Researcher: The target is a PTS EIIA type-1 domain-containing protein from Lactobacillales.

Target sequence: MFGLFKSKSNEINTPVNGEVVELKEVSDPVFGEKMMGEGFAVKPSDGKICSPVKGTIKSVFPSLHALTLKAEDGLDVLIHIGLDTVELNGEGFSSSIQEGQKVKAGDPLVQVDLAFLAEKNKDNIVIVVFPEMKDKEVSVHLGEKQVGEVAAVLK

Starting minibinder: MNLEDIPDEPSPESIKLAKKLLREVGKKKGLTDKKIKEIFDLIDKKEKEIQHEFLRSLIKELENQ

Backbone model:
């Protein structure tokens, strides 16, 4: 089969270089207790946030700290960058992505100034959740990862 | 009222409508008033976009049970 099998449709790549951890590591209970669904988090080593899947940008939050995608298979994905980072009103974030934009796994989405978040005492943890996913488990691949590597497998 | 009656734009009004619908659907699906209050207390601390996304997703989930 063509290059589609190389994309591994049930694999979710890390959105950012860093340490992949389970959602329970997220102190905000809305995410850490899976109220927004199953997923994983990454303790980032840099601020280059990339698409974890091939798909289409569904929405971009006004402060650029979060966005949703629809994966090619129809899976909804929410990426939330940091905790309480909506309070920064877009400061420390930059992006040129637009709703309806097609993306590949690894495409840059948002640039985050991690030093600025630290200056503002914001937790920079990057959260990936699947809000409407049913009947699948998330097998999280823990540890240090680079963009392009698998962070989770849905099964 | 149905999920499609809730505006797609996150706003105080759309969130209020979504909460009303969630109470109606949730009670029909067996959620207690206590559980609904606990859910609202947690989500009310989040930005309106997360509240809106959460409420719509939960309503869809309950309707599909």
């Amino acid at each position: 089969m063509f290059g589609l099998f190389k994309s591994k449709s049930n694999e979710i790549n890390t959105p950012v270089n860093g340490e992949v951890v389970e959602l329970k590591e997220v102190s905000d209970p809305v995410f850490g207790e899976k109220m927004m669904g199953e997923g994983f988090a990454v303790k980032p080593s840099d601020g280059k946030i990339c698409s974890p899947v091939k798909g289409t940008i569904k929405s971009v939050f006004p402060s650029l700290h979060a966005l949703t995608l629809k994966a090619e298979d129809g899976l909804d994905v929410l990426i939330h960058i940091g905790l309480d980072t909506v309070e920064l009103n877009g400061e420390g974030f930059s992006s040129s992505i637009q709703e309806g934009q097609k993306v590949k796994a690894g495409d840059p989405l948002v640039q985050v100034d991690l030093a600025f978040l630290a200056e503002k005492n914001k937790d920079n943890i990057v959260i990936v959740v699947f809000p409407e996913m049913k009947d699948k488990e998330v097998s999280v691949h823990l540890g240090e990862k680079q963009v392009g590597e698998v962070a989770a497998v849905l099964k | 009222m149905n999920l499609e009656d809730i505006p797609d734009e996150p706003s105080p009004e759309s969130i209020k409508l979504a909460k009303k619908l969630l109470r109606e659907v949730g009670k029909k699906k067996g959620l207690t008033d206590k559980k609904i209050k606990e859910i609202f207390d947690l989500i009310d601390k989040k930005e309106k976009e997360i509240q809106h996304e959460f409420l719509r997703s939960l309503i869809k989930e309950l309707e599909n049970q």

Modeller: Every structure and binding outcome here comes from computation, not from measurement.

Researcher: The first round is E49->Q, in the binder's third helix, where the glutamate rests against target F61 and P62. What happens?

Modeller: The replacement is expected to reduce affinity, so the starting design remains the current lead. The glutamine variant cannot be placed reliably on the target, which leaves no contacts to explain the loss.

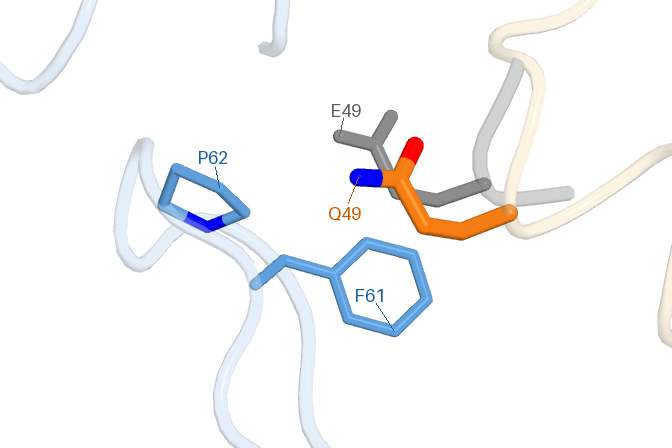
Binder E49->Q beside target F61 and P62, with the old side chain gray, the new one orange and target residues blue. These views use one predicted model apiece and draw its polar contacts as dashes; a bond that most other predictions lack is treated as absent in the text.

Researcher: What about F54->A? That ring in helix 3 lies against target M35 and M36.

Modeller: This is expected to enhance affinity greatly, and it becomes the current lead. Alanine only grazes target V30, M35 and M36. Binder I43 loses its packing on target V30, but binder K46, R56 and S57 gain contacts with target D84, E132 and M36, respectively. A small side chain probably lets the helix settle closer.

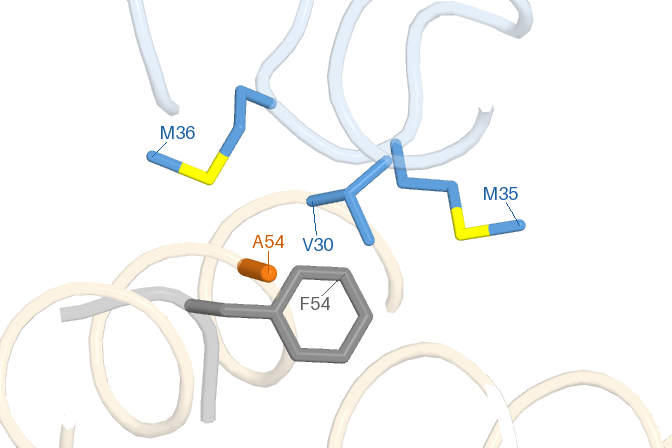
Binder F54->A with target V30, M35 and M36.

Researcher: Binder R56 now leans on target E132 and forms a salt bridge with it. How does R56->V fare?

Modeller: Predicted affinity is about the same, and the current lead keeps arginine. Valine makes no lasting contact, while binder S57 gains a hydrogen bond to the backbone of target P131. The salt bridge appears dispensable.

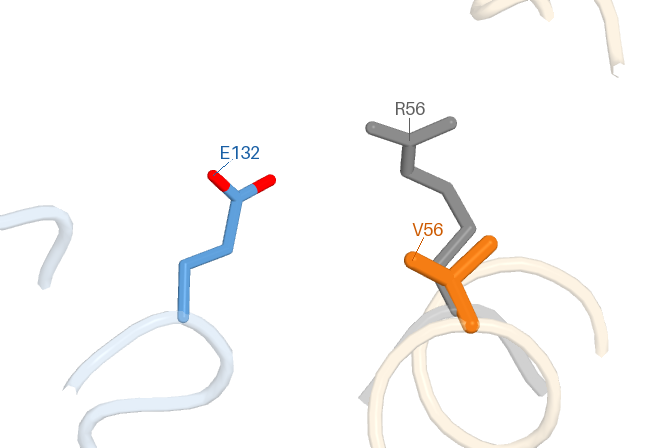
Binder R56->V with target E132.

Researcher: Next come K46->M, E47->D and K48->P together. In the binder's loop, K46 pairs with target D28 and D84 and touches V30, while E47 hydrogen-bonds to target H65 and H80 and touches V86. Binder K48, starting helix 3, has no steady partner.

Modeller: The combination is expected to reduce affinity sharply and is dropped. The binder sits differently, with M46 on target P131 and D47 forming salt bridges with target K58 and K70, near the like-charged D76. Proline has no steady partner either. Losing the loop's polar anchors or restricting the backbone could explain the shift, but the effects cannot be separated.

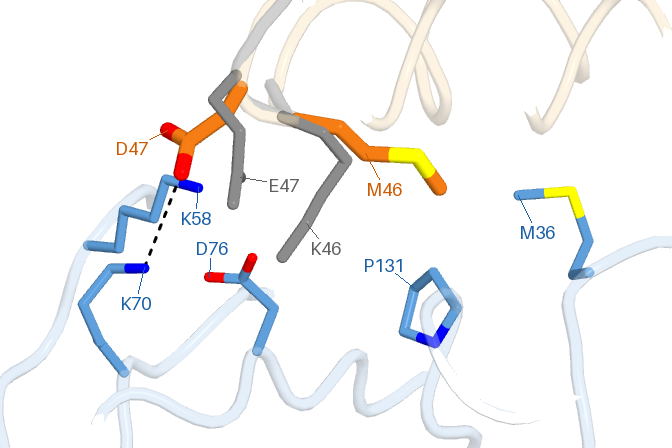
Binder E47->D and K46->M, with the old binder laid onto the new pose, beside target M36, K58, K70, D76 and P131.

Researcher: And I43->Y, S57->K and L58->F? Binder I43, in helix 2, grazes target V30 and M35. In helix 3, S57 sits against target M36 and P131, and L58 against target M35.

Modeller: A large reduction in affinity is expected, so none is kept. Tyrosine packs against target V30 and M35, lysine lies along M35, M36 and G37, and phenylalanine finds no stable contact. Binder R56 and K60 lose contacts with target E132. Perhaps a long side chain at 57 props the helix away, though it is not tested alone.

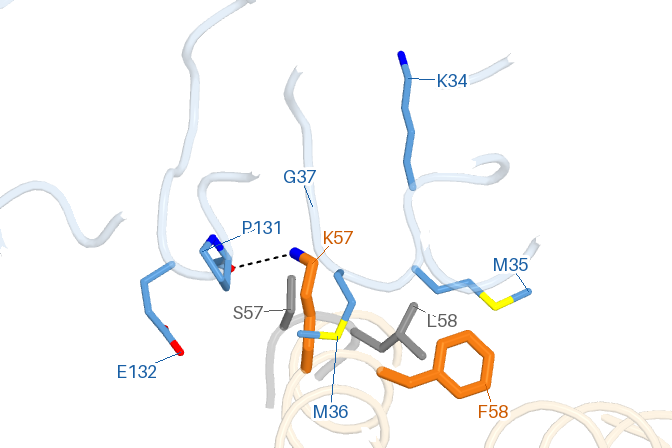
Binder S57->K and L58->F with target K34 through G37, P131 and E132.

Researcher: Another round combines A54->T, S57->I and L58->I. The alanine skims target V30, M35 and M36, the serine meets M36 and P131, and the leucine meets M35.

Modeller: These are expected to reduce affinity greatly, and the current lead stands. Threonine presses on both target methionines, binder I57 keeps the serine's packing partners, and binder I58 hardly reaches target M35. Binder K46 gains packing on target D28, but R56 lets go of target E132. Beta-branched side chains, bulky near the backbone, may crowd this close-fitting face.

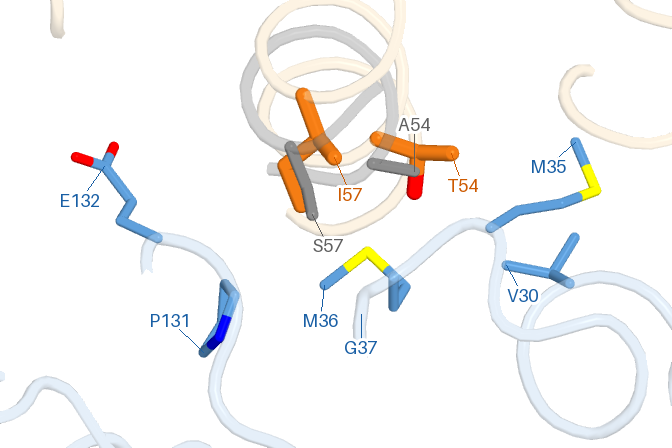
Binder S57->I and A54->T with target V30, M35, M36, G37, P131 and E132.

Researcher: In helix 2, binder L42 contacts target P29 and M35. What does L42->Y do?

Modeller: It is expected to reduce affinity, so leucine stays. Tyrosine touches the same residues, and the contacts do not reveal why it fares worse.

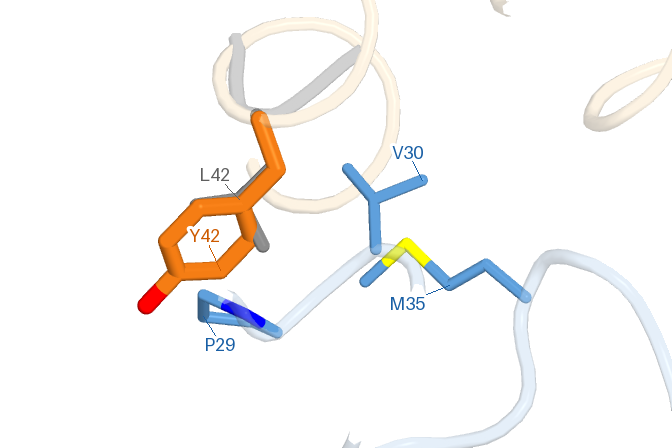
Binder L42->Y with target P29, V30 and M35.

Researcher: What of E47->D alone, at the loop glutamate that bonds to target H65 and H80 and touches V86?

Modeller: Reduced affinity is expected, and glutamate is retained. Aspartate still meets target H65 and V86 but loses the bond to H80, and binder E53 slips off target P131. The charge is unchanged, so the shorter reach is the likely cause.

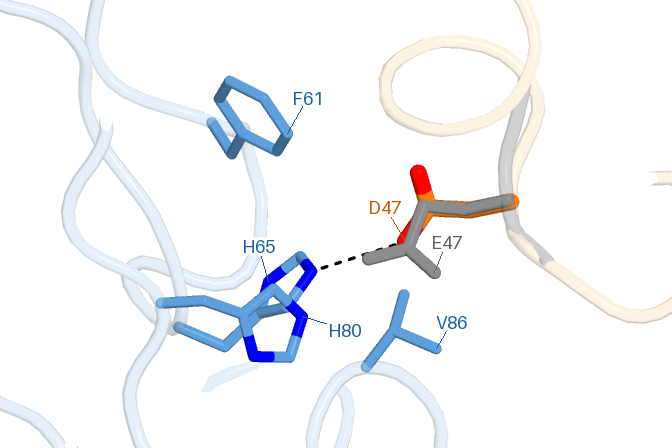
Binder E47->D with target F61, H65, H80 and V86.

Researcher: E53->D makes the same swap in helix 3. This glutamate lies on target M36 and P131, close to the negative E132.

Modeller: That is expected to reduce affinity substantially, and it is not carried forward. Aspartate is no longer near target E132, but it also loses P131, keeping only M36. Packing across this patch seems to matter more than relieving the repulsion.

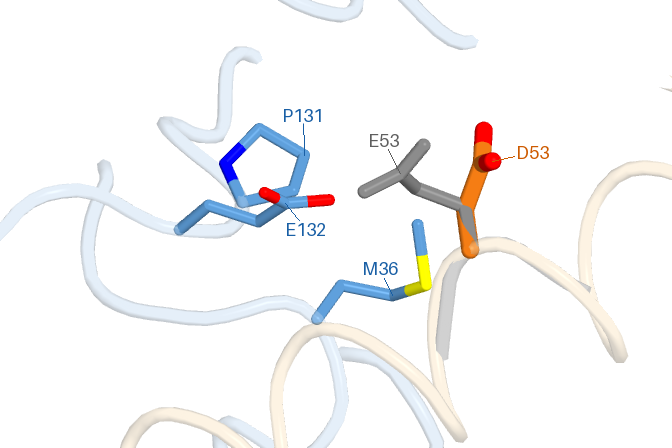
Binder E53->D with target M36, P131 and E132.

Researcher: Farther along helix 3, binder E61 has no consistent contact with the target. How about E61->Q?

Modeller: Glutamine is expected to enhance affinity and joins A54 in the current lead. It hydrogen-bonds to the backbone of target K34, plausibly because an amide can donate to a carbonyl where a carboxylate cannot. Binder S57 also gains a bond to the backbone of target P131, while R56 loses its packing on target E132.

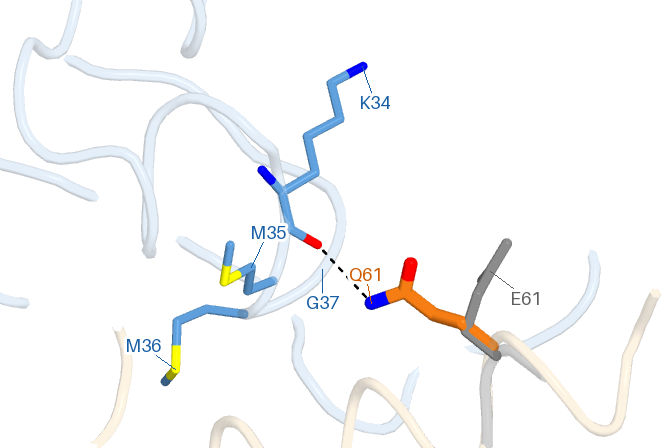
Binder E61->Q with target K34, M35, M36 and G37.

Researcher: Now take I50->V, E53->R and Q61->R. Binder I50, in helix 3, nestles among target M36, F61, L78 and H80. E53 touches target M36 near E132, and Q61 bonds to the backbone of target K34.

Modeller: Together they are expected to reduce affinity greatly, leaving the current lead unchanged. Valine retains only target M36. Binder R53 meets target M36 and T68, and R61 keeps the backbone bond while packing on target K34. Thinner packing or the added bulky positive groups could contribute, but this round cannot say which.

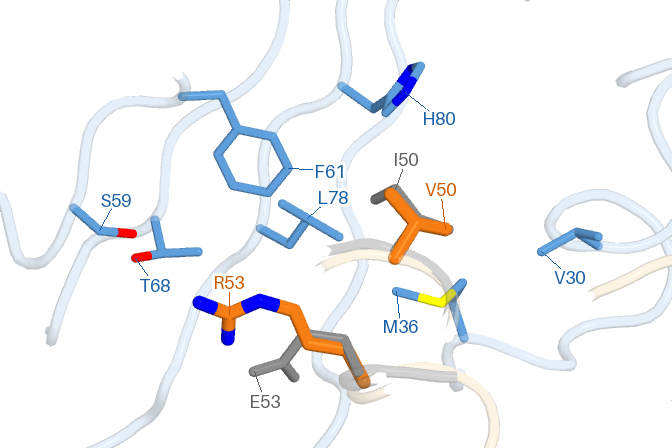
Binder I50->V and E53->R with target V30, M36, S59, F61, T68, L78 and H80.

Researcher: What if I50->F is the only replacement, in that site formed by target M36, F61, L78 and H80?

Modeller: Expected affinity is sharply reduced, so isoleucine stays. The ring keeps target M36 and H80 but trades F61 and L78 for V30 and F31. Binder E53 shifts from target M36 to L78, and binder K46 loses its salt bridge to target D84. The ring is probably too large to fit without disturbing its neighbours, despite new bonds to the backbone of target M35.

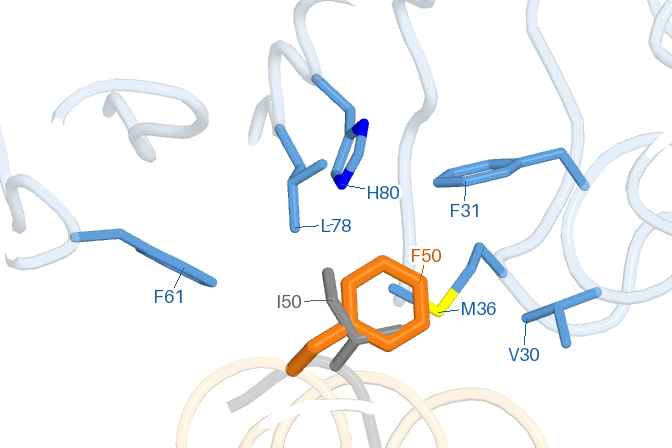
Binder I50->F with target V30, F31, M36, F61, L78 and H80.

Researcher: And I50->V by itself, starting from the same isoleucine contacts?

Modeller: Affinity is expected to hold roughly level, and the current lead keeps I50. Valine packs only against target M36, while binder E47 picks up target F61. The site apparently tolerates a smaller side chain, so valine alone does not account for the earlier loss alongside the arginines.

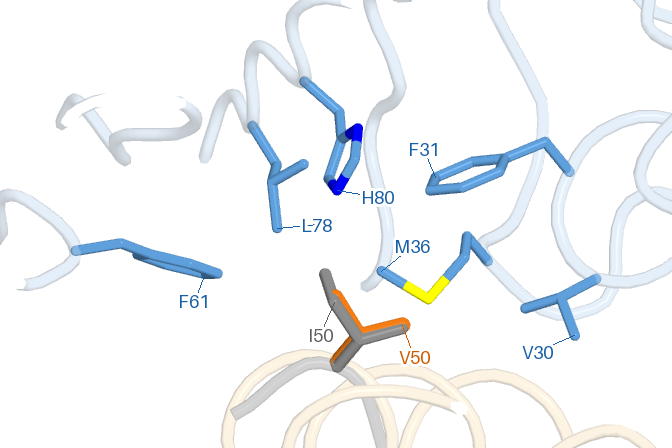
Binder I50->V with target V30, F31, M36, F61, L78 and H80.

Researcher: Consider E47->I, L58->I and N64->E. Binder E47 bonds to target H65 and touches V86, L58 rests on target M35, and N64, near the end of helix 3, brushes target K134.

Modeller: This set is expected to reduce affinity heavily and is discarded. Binder I47 contacts target F61 and V86 without the histidine bond, and I58 still meets target M35. The new glutamate packs on target K134 but approaches the negative D135, and binder I50 loses target L78 and H80. The missing bond and the repulsion are both plausible causes.

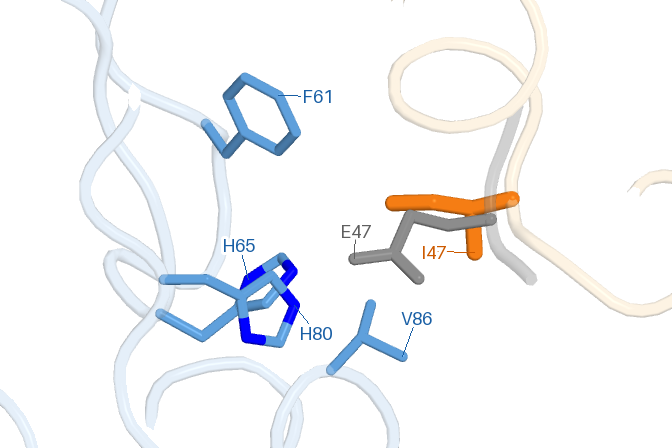
Binder E47->I with target F61, H65, H80 and V86.

Researcher: How does Q61->R do alone, given the glutamine's bond to the backbone of target K34?

Modeller: It is expected to reduce affinity, so glutamine remains. Arginine bonds to the backbones of target K34 and M35, but binder S57 loses its bond to target G37, and I50 loses target L78. The local gain may come at the expense of the fit elsewhere.

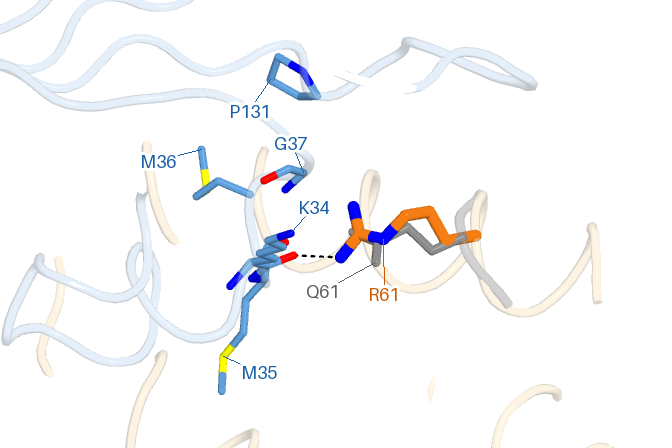
Binder Q61->R with target K34, M35, M36, G37 and P131.

Researcher: What about A18->L, E53->I and K60->F? Binder A18, in helix 1, has no regular target contact. E53 touches target M36 near E132, and K60 lies against target E132, forming a salt bridge and a bond to its backbone.

Modeller: Enhanced affinity is expected, and all three enter the current lead. Binder L18 stays off the interface, I53 covers target M36 and P131, and F60 lies along target E132, M133 and K134. Broader nonpolar packing without the like-charge clash may outweigh the lost salt bridge, although no single replacement can be credited. Binder S57 also gains a bond to the backbone of target M35, while I50 loses target L78.

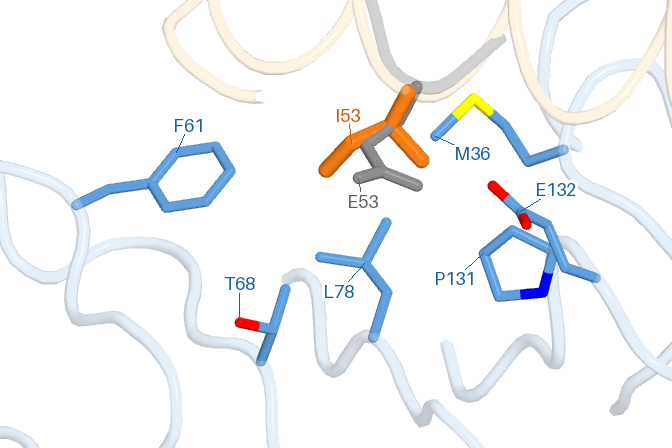
Binder E53->I with target M36, F61, T68, L78, P131 and E132.

Researcher: Binder L58 still rests on target M35. What follows from L58->Y?

Modeller: No appreciable change in affinity is expected, and leucine is kept. Tyrosine also rests on target M35. Binder S57 switches a backbone bond from target M35 to M36, and binder Q61 gains one to target M35. There seems to be room for a ring here, without a clear benefit.

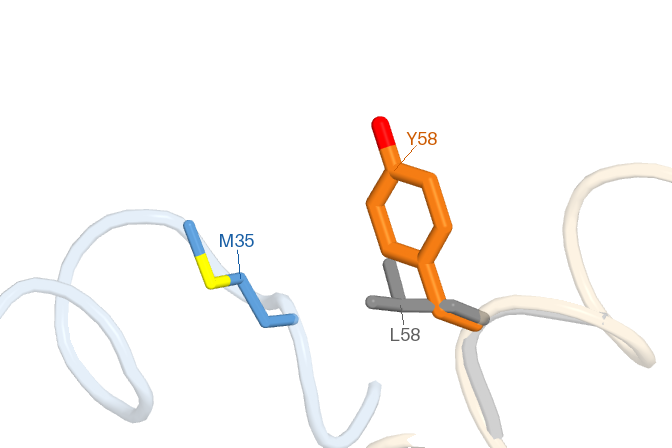
Binder L58->Y with target M35.

Researcher: And A54->R, where the alanine now sits against target M36?

Modeller: Arginine is expected to reduce affinity greatly, so alanine stays. The longer side chain reaches target M35 and M36, and binder I53 gains target F61. However, binder S57 loses its packing on target M36 and its bonds to the M35 and G37 backbones. As with phenylalanine, bulk at 54 probably holds the serine away from the target.

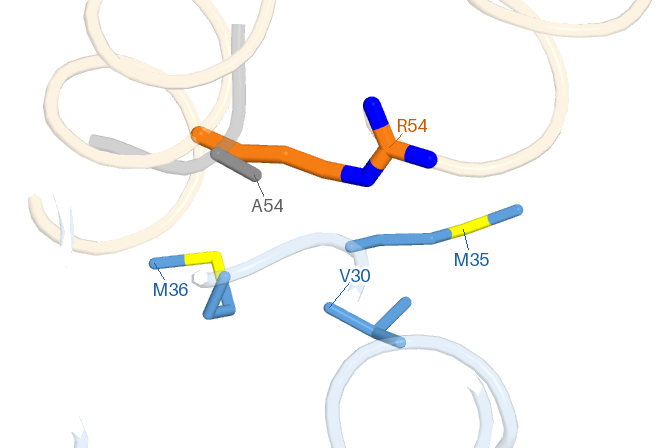
Binder A54->R with target V30, M35 and M36.

Researcher: Binder R56 forms a salt bridge with target E132. What is the effect of R56->N?

Modeller: Predicted affinity is essentially unchanged, and the current lead stands. Asparagine only brushes target E132, and binder L42 and S57 lose contacts with target M35. Like valine, it suggests that this salt bridge adds little.

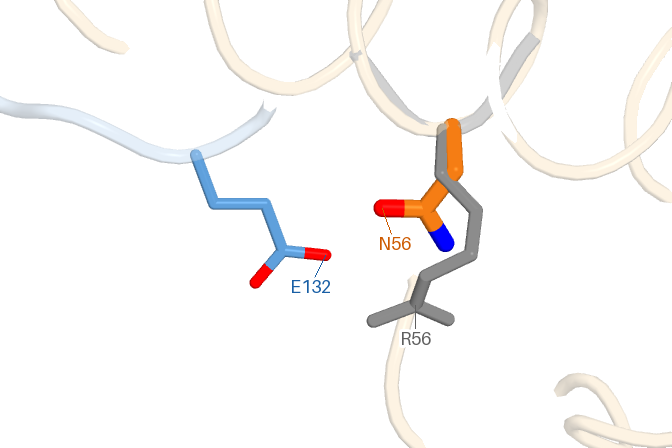
Binder R56->N with target E132.

Researcher: Which design comes out best overall?

Modeller: The one carrying A18->L, E53->I, F54->A, K60->F and E61->Q. Together these are expected to enhance affinity greatly over the start, and the interface is predicted with confidence.

Its sequence: MNLEDIPDEPSPESIKLLKKLLREVGKKKGLTDKKIKEIFDLIDKKEKEIQHIALRSLIFQLENQ

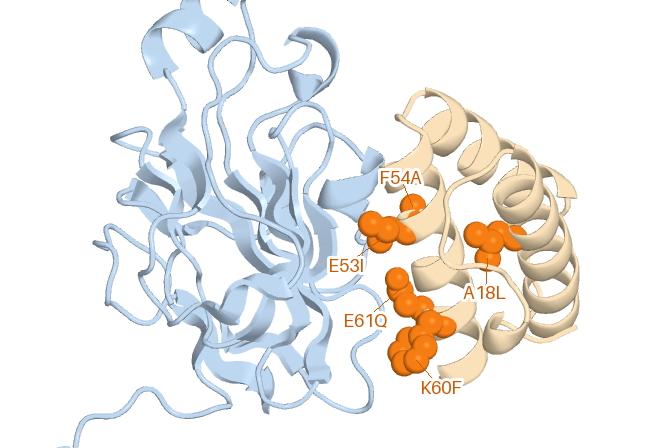
The whole final complex, with the target pale blue, the binder pale orange and side chains that differ from the start as orange spheres.

Researcher: So what does this target want from a binder?

Modeller: The predictions favor a helix lying close against target M35 and M36. On the binder, that means alanine at 54 and probably serine at 57, which bonds to the backbones of target M35, G37 and P131. Position 50 suits isoleucine or valine, and 61 suits a neutral amide facing the backbone of target K34. Isoleucine at 53 and phenylalanine at 60 extend the packing over target P131 through K134, though they are supported only jointly, along with L18.

Nearby, the favored binder has K46 pairing with target D28 and D84, a full-length glutamate at 47 reaching target H65, E49 on target F61, and L42 on target P29 and M35. Binder position 56 is forgiving, and 58 accepts leucine or tyrosine. The predictions argue against bulk at 54 and probably 57, the aromatic rings tried at 42 and 50, aspartate at 47 or 53, glutamine at 49, and glutamate or arginine at 61.